The target is a bacterial 1,4-alpha-glucan branching enzyme.

Target sequence: MAEGKTTVDHDAIRKWVESRGGSPSRVKGTGGKSDAGLLRVDFGPAEEGLEKISWTEFFETFERNKLAFLYQDEDDSRFNKLIRRDGK

Starting binder sequence: DIKENIKKAKEEEGKRIKVLVIPDGDVIIEIYMFKKGGKLWVNYTIYKGDEVENNYLPLSKFTEEEIEEIAKNVSEEKKEFLYELLEALQ

The two are predicted to dock like this:
């Protein structure tokens, strides 16, 4: 089981992801009218099944689904996990 | 075919090749390989509802131990595909 930090701080998440060359994405075909769908962050290379979205769209859905971001703060790690805050 | 897609990933720079997809109920495991800078990488993603685990590892660090941890997310029947991947990587 990976050891790491958990946060809901949007700026911390953005900084961690962008510093490692990543971007906010969604899984194609999962978005709806009111959310961006199934979220993830992506570090490439490009893949047809993923669609880059804005951080605004990412965090709107992140908050709606009450997610938290688990990550390893080591420089050489891109391990991350989107988890539910309430365990439901 | 796992072996064919691994071969493709070794030959194509800068493209993420899907080598294994395992659906099991509300869990989906996706494993990709890609070459960057002459080095092989593994990207795995485990979807479970709206929860998503994601990691990038050099192939040299994608060991049996890592595969066994990923395998804990699926039924015993489905673990067979992960062990097939392990054998194909050796």
């Amino acid at each position: 089981m990976a050891e790491g930090k958990t946060t809901v701080d949007h700026d911390a998440i953005r900084k961690w992801v962008e510093s490692r060359g990543g971007s906010p994405s969604r899984v194609k075909g999962t978005g709806g009218k009111s959310d961006a769908g199934l979220l993830r962050v992506d570090f490439g290379p490009a893949e047809e099944g993923l669609e880059k979205i804005s951080w605004t769209e990412f965090f709107e859905t992140f908050e709606r689904n009450k997610l938290a971001f688990l990550y390893q703060d080591e420089d050489d790690s891109r391990f991350n996990k989107l988890i539910r805050r309430d365990g439901k | 075919d796992i072996k064919e897609n691994i071969k493709k990933a070794k030959e194509e720079e800068g493209k993420r090749i899907k080598v294994l997809v395992i659906p099991d109920g509300d869990v989906i495991i996706e494993i990709y390989m890609f070459k960057k800078g002459g080095k092989l990488w593994v990207n795995y993603t485990i979807y479970k509802g709206d929860e998503v685990e994601n990691n990038y590892l050099p192939l040299s660090k994608f060991t049996e131990e890592e595969i066994e941890e990923i395998a804990k997310n699926v039924s015993e029947e489905k673990k067979e595909f992960l062990y097939e991947l392990l054998e194909a990587l050796q």

All structures and outcomes here are computed predictions, not experimental measurements.

What is your verdict on p.Val52Thr in the binder: a help, a hindrance, or neither for binding? Neither, the prediction says, so the starting design remains the reference, the best design so far. Val52, on the binder's fourth strand, rests against target Leu38 and forms a backbone hydrogen bond with target Leu82. Threonine, similar in shape but more polar, lets go of Leu38 and keeps the backbone pairing.

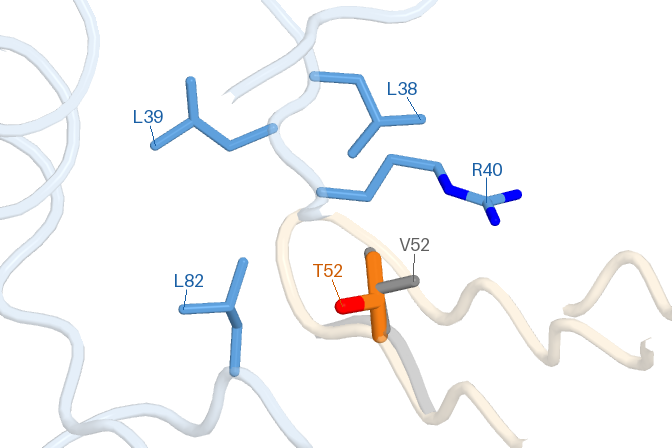
Close-up of p.Val52Thr, with the old side chain gray, the new one orange, and target residues, including Leu38 and Leu82, blue. Each close-up shows one of several predicted models, with close polar atoms joined by dashes; the text counts only contacts that most of the models share.

Is the p.Arg16Met + p.Phe34Asp mutant going to bind the target worse? Yes, it is predicted to be far worse. In the reference, the binder's loop residue Arg16 forms salt bridges with target Asp42 and Glu47, while Phe34, on the second strand, lies against target Pro45. The mutant cannot be placed reliably on the target. Removing a positive charge and adding a negative one near an acidic loop may be responsible, but neither mutation is isolated.

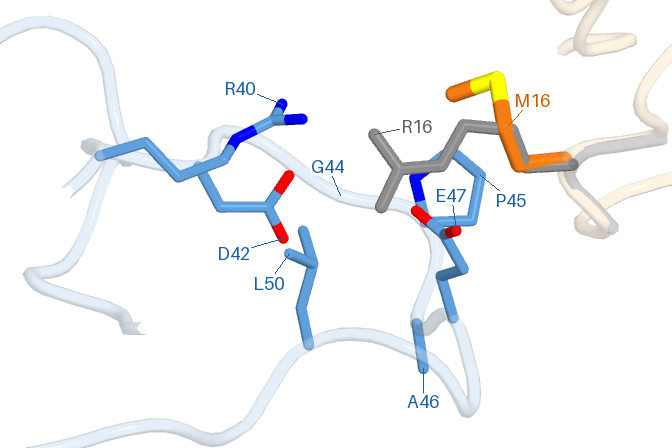
The p.Arg16Met mutation, overlaid on the reference's pose near target Asp42, Pro45 and Glu47.

Does p.Glu53Tyr + p.Tyr56Met make this a better binder? No, its modelled binding is about the same. On the binder's fourth strand, Tyr53 touches target Lys81 but gives up glutamate's salt bridge to it and the contact with target Phe79. Met56 loses tyrosine's hydrogen bonds to target Asp42, Phe43 and Gly44, yet still lies against Phe43 and Arg78. A new salt bridge between binder Lys61 and target Asp76 may offset these losses.

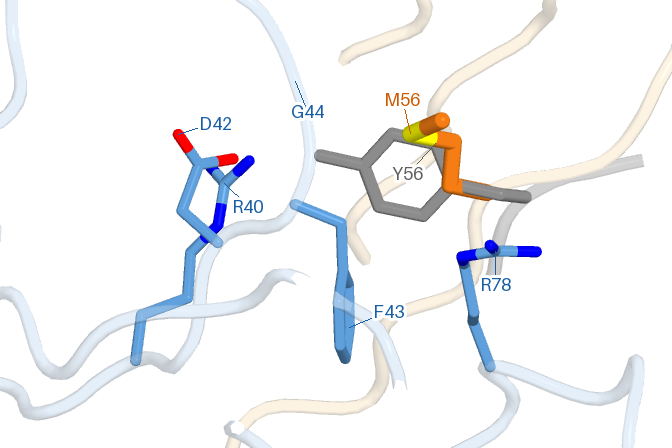
The p.Tyr56Met mutation beside target Asp42, Phe43, Gly44 and Arg78.

Relative to the reference, is p.Thr45Ala + p.Val52Ile a tighter or a looser binder? Neither; predicted affinity roughly matches the reference. Thr45, on the binder's third strand, hydrogen bonds to target Arg40, which alanine hardly reaches. The larger Ile52 meets target Arg40 and Leu82 in place of Leu38, and binder Tyr47 also leaves Leu38.

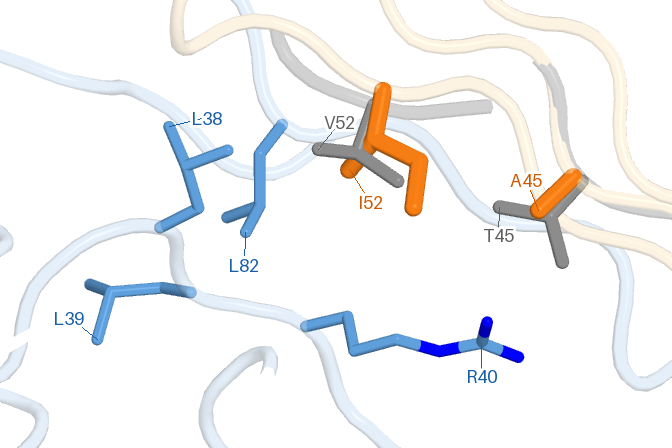
The p.Thr45Ala + p.Val52Ile mutations with target Leu38, Arg40 and Leu82.

Would you call p.Val52Ile alone a help, a hindrance, or neither? A hindrance, as computed. Binder Ile52 keeps valine's contacts with target Leu38 and Leu82 and adds Arg40, so the contacts do not explain the decline. Since isoleucine is tolerated alongside binder Ala45, its extra bulk may fit less well when Thr45 is present.

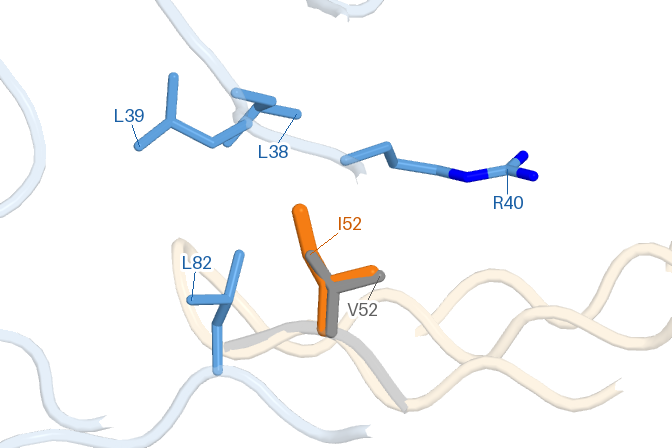
The p.Val52Ile mutation with target Leu38, Arg40 and Leu82.

Will the p.Arg16Lys mutant bind worse? No, it is predicted to bind better, and it becomes the reference. Binder Lys16 keeps the salt bridge to target Glu47, lacks the one to Asp42 in this model, and shifts a hydrogen bond from the backbone of target Pro45 to that of Gly44. Binder Val52 also gains contact with target Arg40. Lysine's smaller tip may suit this loop better than arginine's broad one, though the contacts give no clear reason.

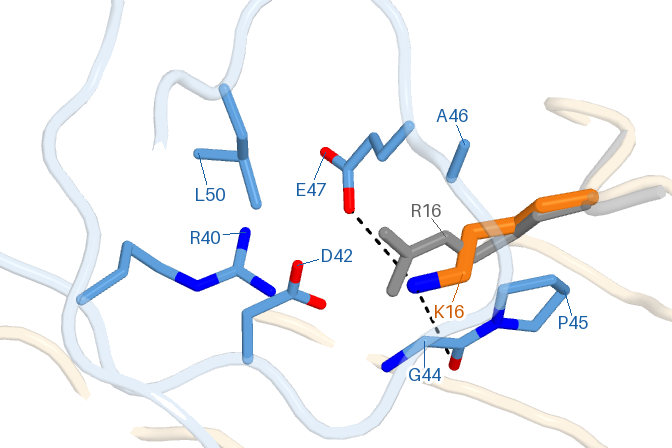
The p.Arg16Lys mutation near target Asp42, Gly44, Pro45 and Glu47.

Does p.Tyr47Phe improve the binder? No, predicted binding gets worse. Tyr47, on the binder's third strand, lies across target Val27, Leu38 and Arg40 and hydrogen bonds to Arg40. Phenylalanine lacks the hydroxyl and loses that bond, and both it and binder Val52 part from Leu38. The cost plausibly comes from losing a polar partner for Arg40 with nothing to replace it.

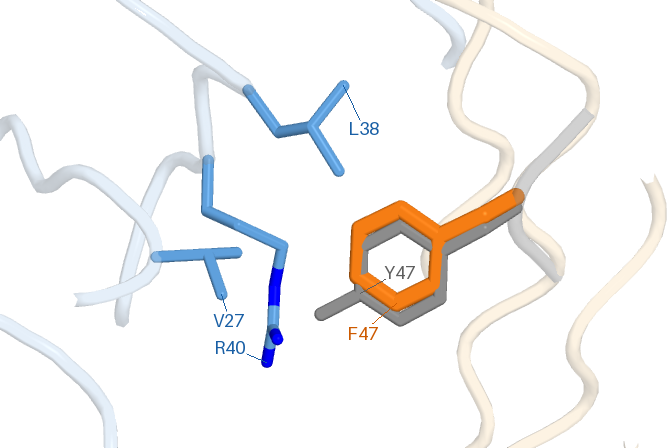
The p.Tyr47Phe mutation with target Val27, Leu38 and Arg40.

With Lys16 in the binder, does p.Val52Thr give tighter or looser binding? Neither; computed affinity stays near the reference. Thr52 loses valine's contacts with target Leu38 and Arg40 but holds the backbone bond to Leu82, suggesting that this side-chain packing is dispensable. Meanwhile, target Asp42 trades a hydrogen bond with binder Tyr56 for a salt bridge with Lys16.

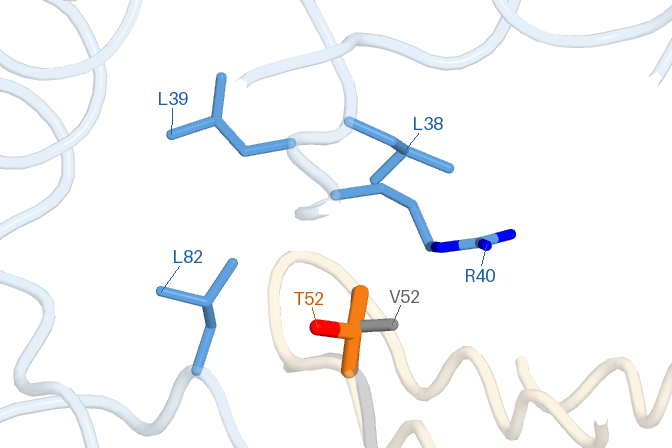
The p.Val52Thr mutation beside target Leu38, Arg40 and Leu82.

How do you judge p.Asp50Ile: a help, a hindrance, or neither? A help to predicted binding, and it joins Lys16 in the reference. Asp50, in a binder loop, offers only a salt bridge to target Arg84. Isoleucine sacrifices the charge but nestles against target Asn65, Leu67 and Arg84. An exposed salt bridge competes with water, so covering the nonpolar surface around Leu67 is probably worth more, even though binder Tyr47 and Val52 both lose touch with target Leu38.

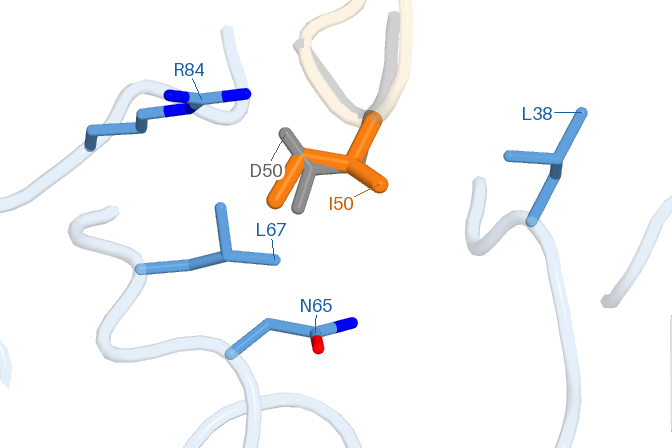
The p.Asp50Ile mutation with target Asn65, Leu67 and Arg84.

Is p.Lys16Ile going to weaken binding? No, the mutant is expected to bind about equally, and the reference keeps lysine. There, binder Lys16 forms salt bridges with target Asp42 and Glu47 but also sits near the positive Arg40. Isoleucine removes attraction and repulsion together while still touching target Pro45 and Glu47. Binder Thr45 and Tyr47 gain contacts with Arg40, which may compensate.

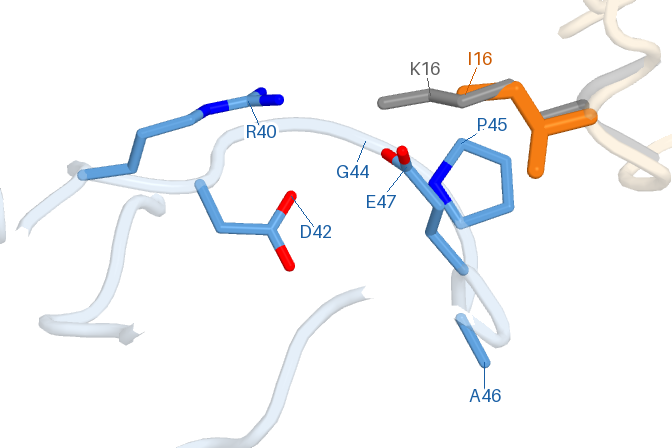
The p.Lys16Ile mutation near target Arg40, Asp42, Pro45 and Glu47.

Does p.Asn55Val make a better binder? No, a worse one, by prediction. Both side chains at this fourth-strand position touch target Phe79, so the local contact explains little. Elsewhere, binder Tyr47 loses its hydrogen bond to target Arg40, and binder Glu53 its salt bridge to target Lys81. Those losses may outweigh new contacts from binder Lys15 and Lys16 to target Ala46.

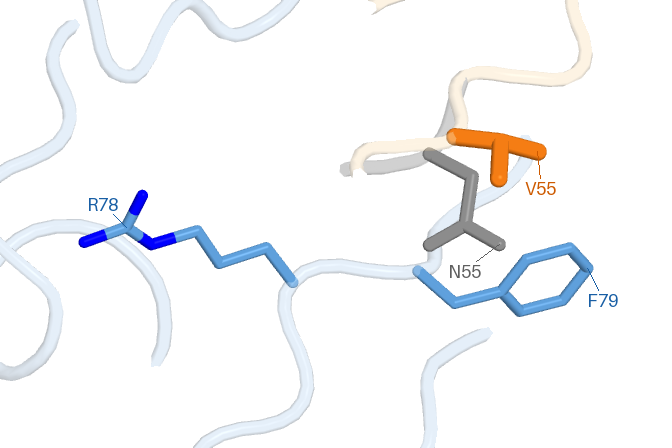
The p.Asn55Val mutation beside target Arg78 and Phe79.

Compared with the reference, is p.Phe34Ile + p.Glu51Asp tighter or looser? Far looser in the prediction. In the reference, binder Phe34 meets target Pro45, while Glu51, on the binder's fourth strand, runs along target Leu82, Ile83 and Arg84 and hydrogen bonds to the Arg84 backbone. No trustworthy bound arrangement emerges for the mutant. Losing the aromatic ring, shortening the acidic side chain, or both could be responsible.

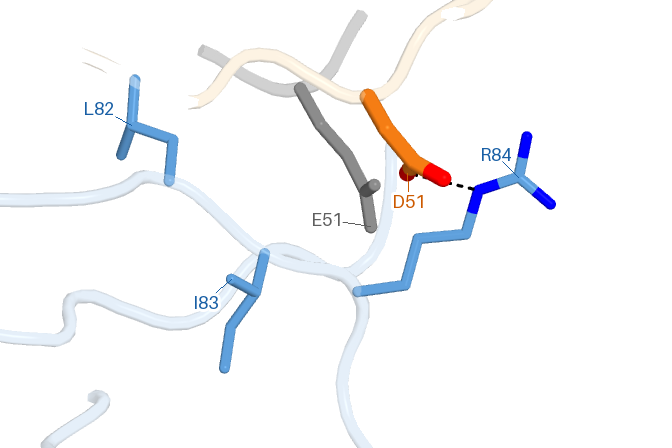
The p.Glu51Asp mutation with target Leu82, Ile83 and Arg84.

Is p.Trp41Tyr + p.Glu51Gly a help, a hindrance, or neither? A hindrance to modelled binding. Trp41, on the binder's third strand, only grazes target Arg78, and tyrosine makes no lasting contact. Gly51 merely brushes target Leu82, abandoning glutamate's contacts with Ile83 and Arg84. Glycine also tends to destabilize strands, making position 51 the likelier cause, although this pair cannot prove it.

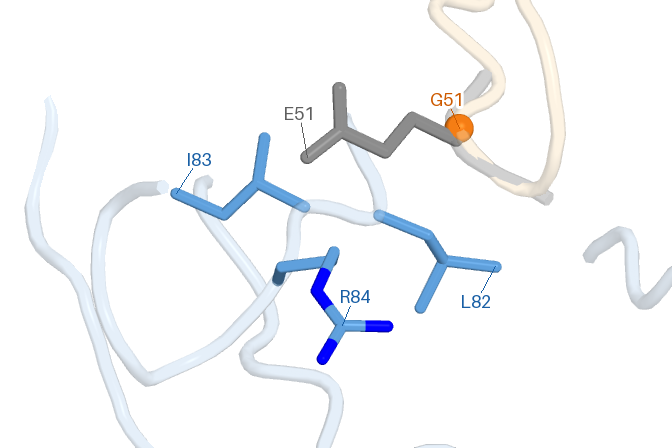
The p.Glu51Gly mutation with target Leu82, Ile83 and Arg84.

Will p.Glu30Asp + p.Tyr44Trp bind the target worse? Yes, worse, as computed. On the binder's second strand, Asp30 remains a negative charge near target Glu47, just as glutamate is. On the third, Trp44 loses tyrosine's faint contact with target Phe79, and elsewhere binder Tyr56 eases away from target Gly44. These small changes do not clearly explain the result.

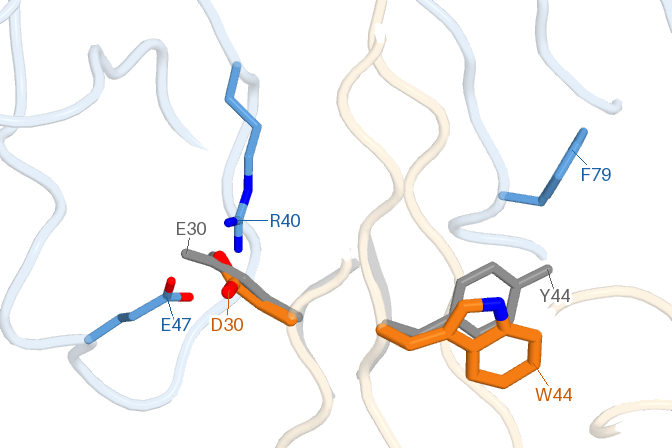
The p.Glu30Asp + p.Tyr44Trp mutations with target Arg40, Glu47 and Phe79.

Does p.Tyr47Trp + p.Val52Leu improve on the reference? No, predicted binding is much the same. Binder Trp47 spreads over target Val27, Leu38 and Arg40 but lacks tyrosine's hydrogen bond to Arg40. Binder Leu52 leans on Arg40 and preserves the backbone pairing with target Leu82. The broader packing, with a new hydrogen bond from binder Asn43 to Arg40, may make up for the missing hydroxyl.

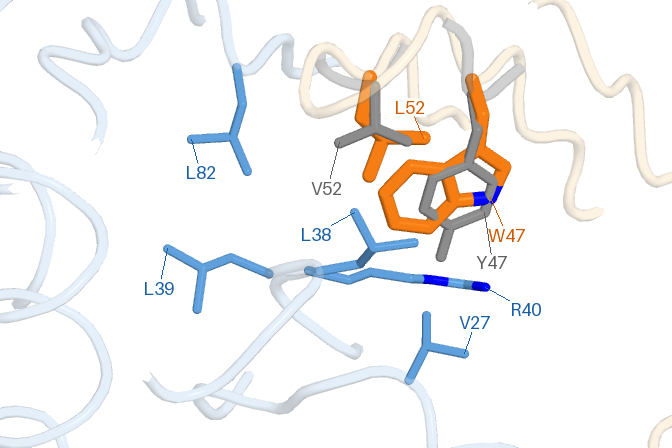
The p.Tyr47Trp + p.Val52Leu mutations with target Val27, Leu38, Arg40 and Leu82.

Is p.Asn55His a tighter or a looser binder than the reference? Looser, the prediction says. Histidine touches target Phe79 as asparagine does, and binder Glu30 even gains a salt bridge to target Arg40, so the contacts leave the decline unexplained. With valine also unfavorable, the position may prefer asparagine's small, polar amide.

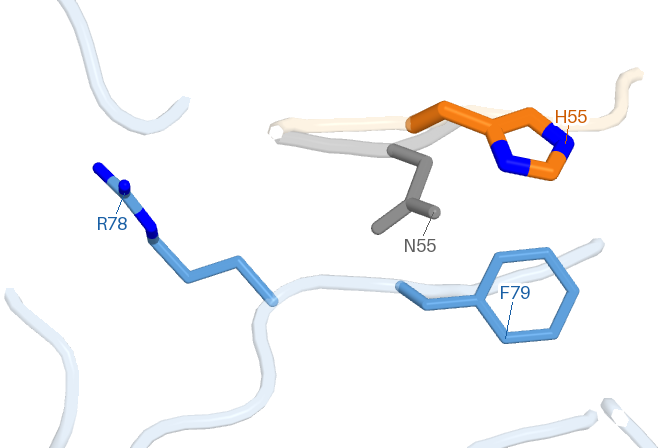
The p.Asn55His mutation beside target Arg78 and Phe79.

What about p.Tyr56Phe: a help, a hindrance, or neither? Neither, really, for computed binding. Binder Phe56 gives up tyrosine's hydrogen bonds to the backbone of target Phe43 and Gly44, but sits against Asp42, Phe43 and Arg78. As with methionine earlier, nonpolar contact with Phe43 and Arg78 seems sufficient.

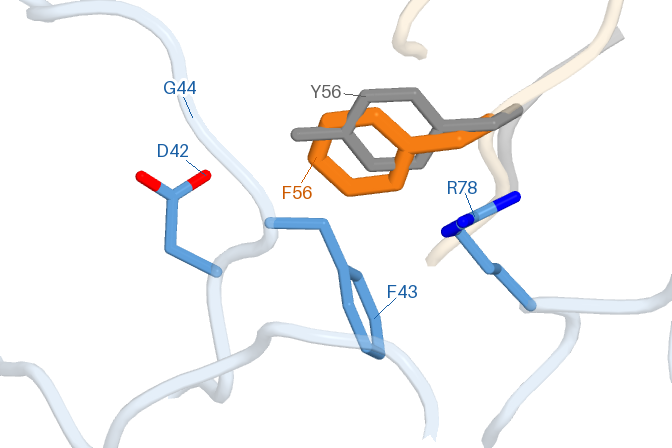
The p.Tyr56Phe mutation with target Asp42, Phe43, Gly44 and Arg78.

Is the p.Tyr32His + p.Trp41Tyr mutant going to bind worse? No, about equally, by prediction. On the binder's second strand, His32 stays against target Glu47 without tyrosine's hydrogen bond, and binder Tyr41 again makes no lasting contact. That p.Trp41Tyr is tolerated here supports the idea that Gly51 causes the earlier decline.

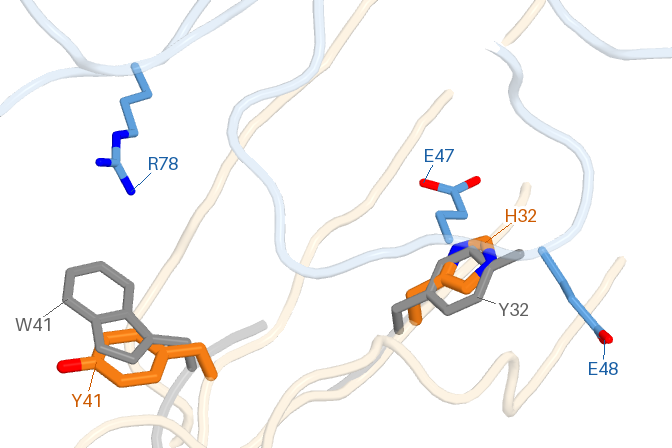
The p.Tyr32His + p.Trp41Tyr mutations with target Glu47, Glu48 and Arg78.

Does p.Tyr56Val + p.Ser60Glu make this a better binder? Yes, it is predicted to, and both mutations enter the reference. Binder Val56 still meets target Phe43 and Arg78, without tyrosine's hydrogen bonds, while loop position 60 makes no lasting target contact before or after. Binder Thr45 gains a hydrogen bond to target Arg40, and binder Tyr47 settles against the same residue. Valine's preference for strands may help, as may the added negative charge, but their effects cannot be separated.

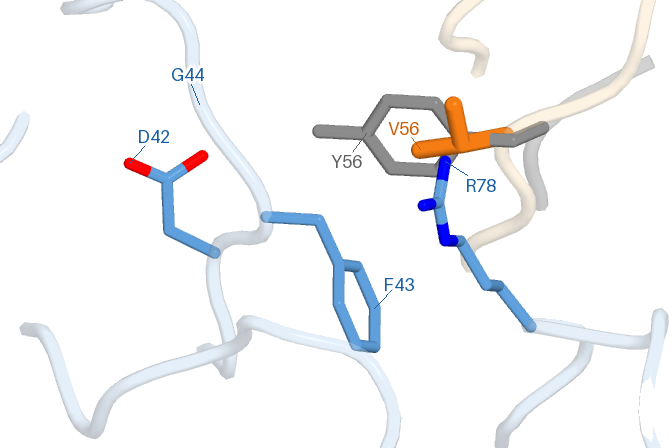
The p.Tyr56Val mutation with target Asp42, Phe43, Gly44 and Arg78.

The best design overall carries p.Arg16Lys + p.Asp50Ile + p.Tyr56Val + p.Ser60Glu. It is predicted to bind far better than the starting design, and its interface is modelled with confidence.

Final binder sequence: DIKENIKKAKEEEGKKIKVLVIPDGDVIIEIYMFKKGGKLWVNYTIYKGIEVENNVLPLEKFTEEEIEEIAKNVSEEKKEFLYELLEALQ

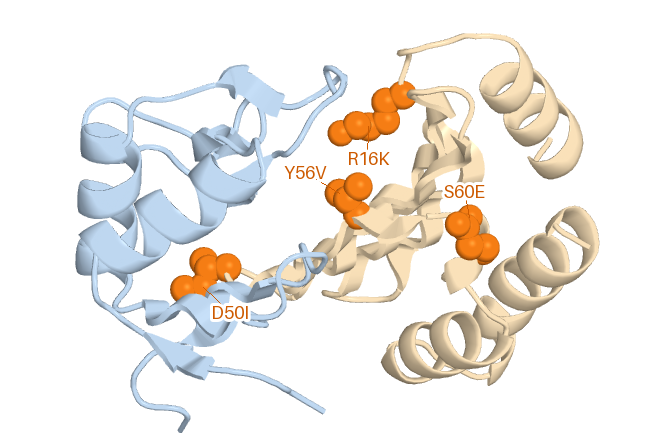
The whole final complex, with the target pale blue, the binder pale orange, and side chains that differ from the start as orange spheres.

For this target, the predictions favor a binder whose fourth strand pairs with the target backbone, position 52 with target Leu82 and Asn54 with target Asn80. Valine or threonine suits position 52. Along that strand, they favor Glu51 against target Ile83 and Arg84, and Asn55 against target Phe79. Nonpolar side chains suit both ends: isoleucine at 50 beside target Leu67, and a residue at 56 that reaches target Phe43 and Arg78. The latter needs no hydroxyl, and valine, tested only with Glu60, fares best.

Beyond the strand, the predictions favor tyrosine at binder position 47 for target Val27 and Arg40, with tryptophan tolerated alongside Leu52. Facing target Pro45 and Glu47, lysine at binder position 16 is preferred to arginine, and isoleucine does about as well as lysine, so charge there seems optional. Binder Phe34 is prudent to keep: both mutants that replace it fare far worse, though each carries another mutation.

In the binder, the predictions argue against phenylalanine at 47, isoleucine at 52 while Thr45 is present, valine or histidine at 55, and the p.Glu30Asp + p.Tyr44Trp pair. They also suggest, from paired mutations only, that the Glu51 side chain should not be shortened or removed.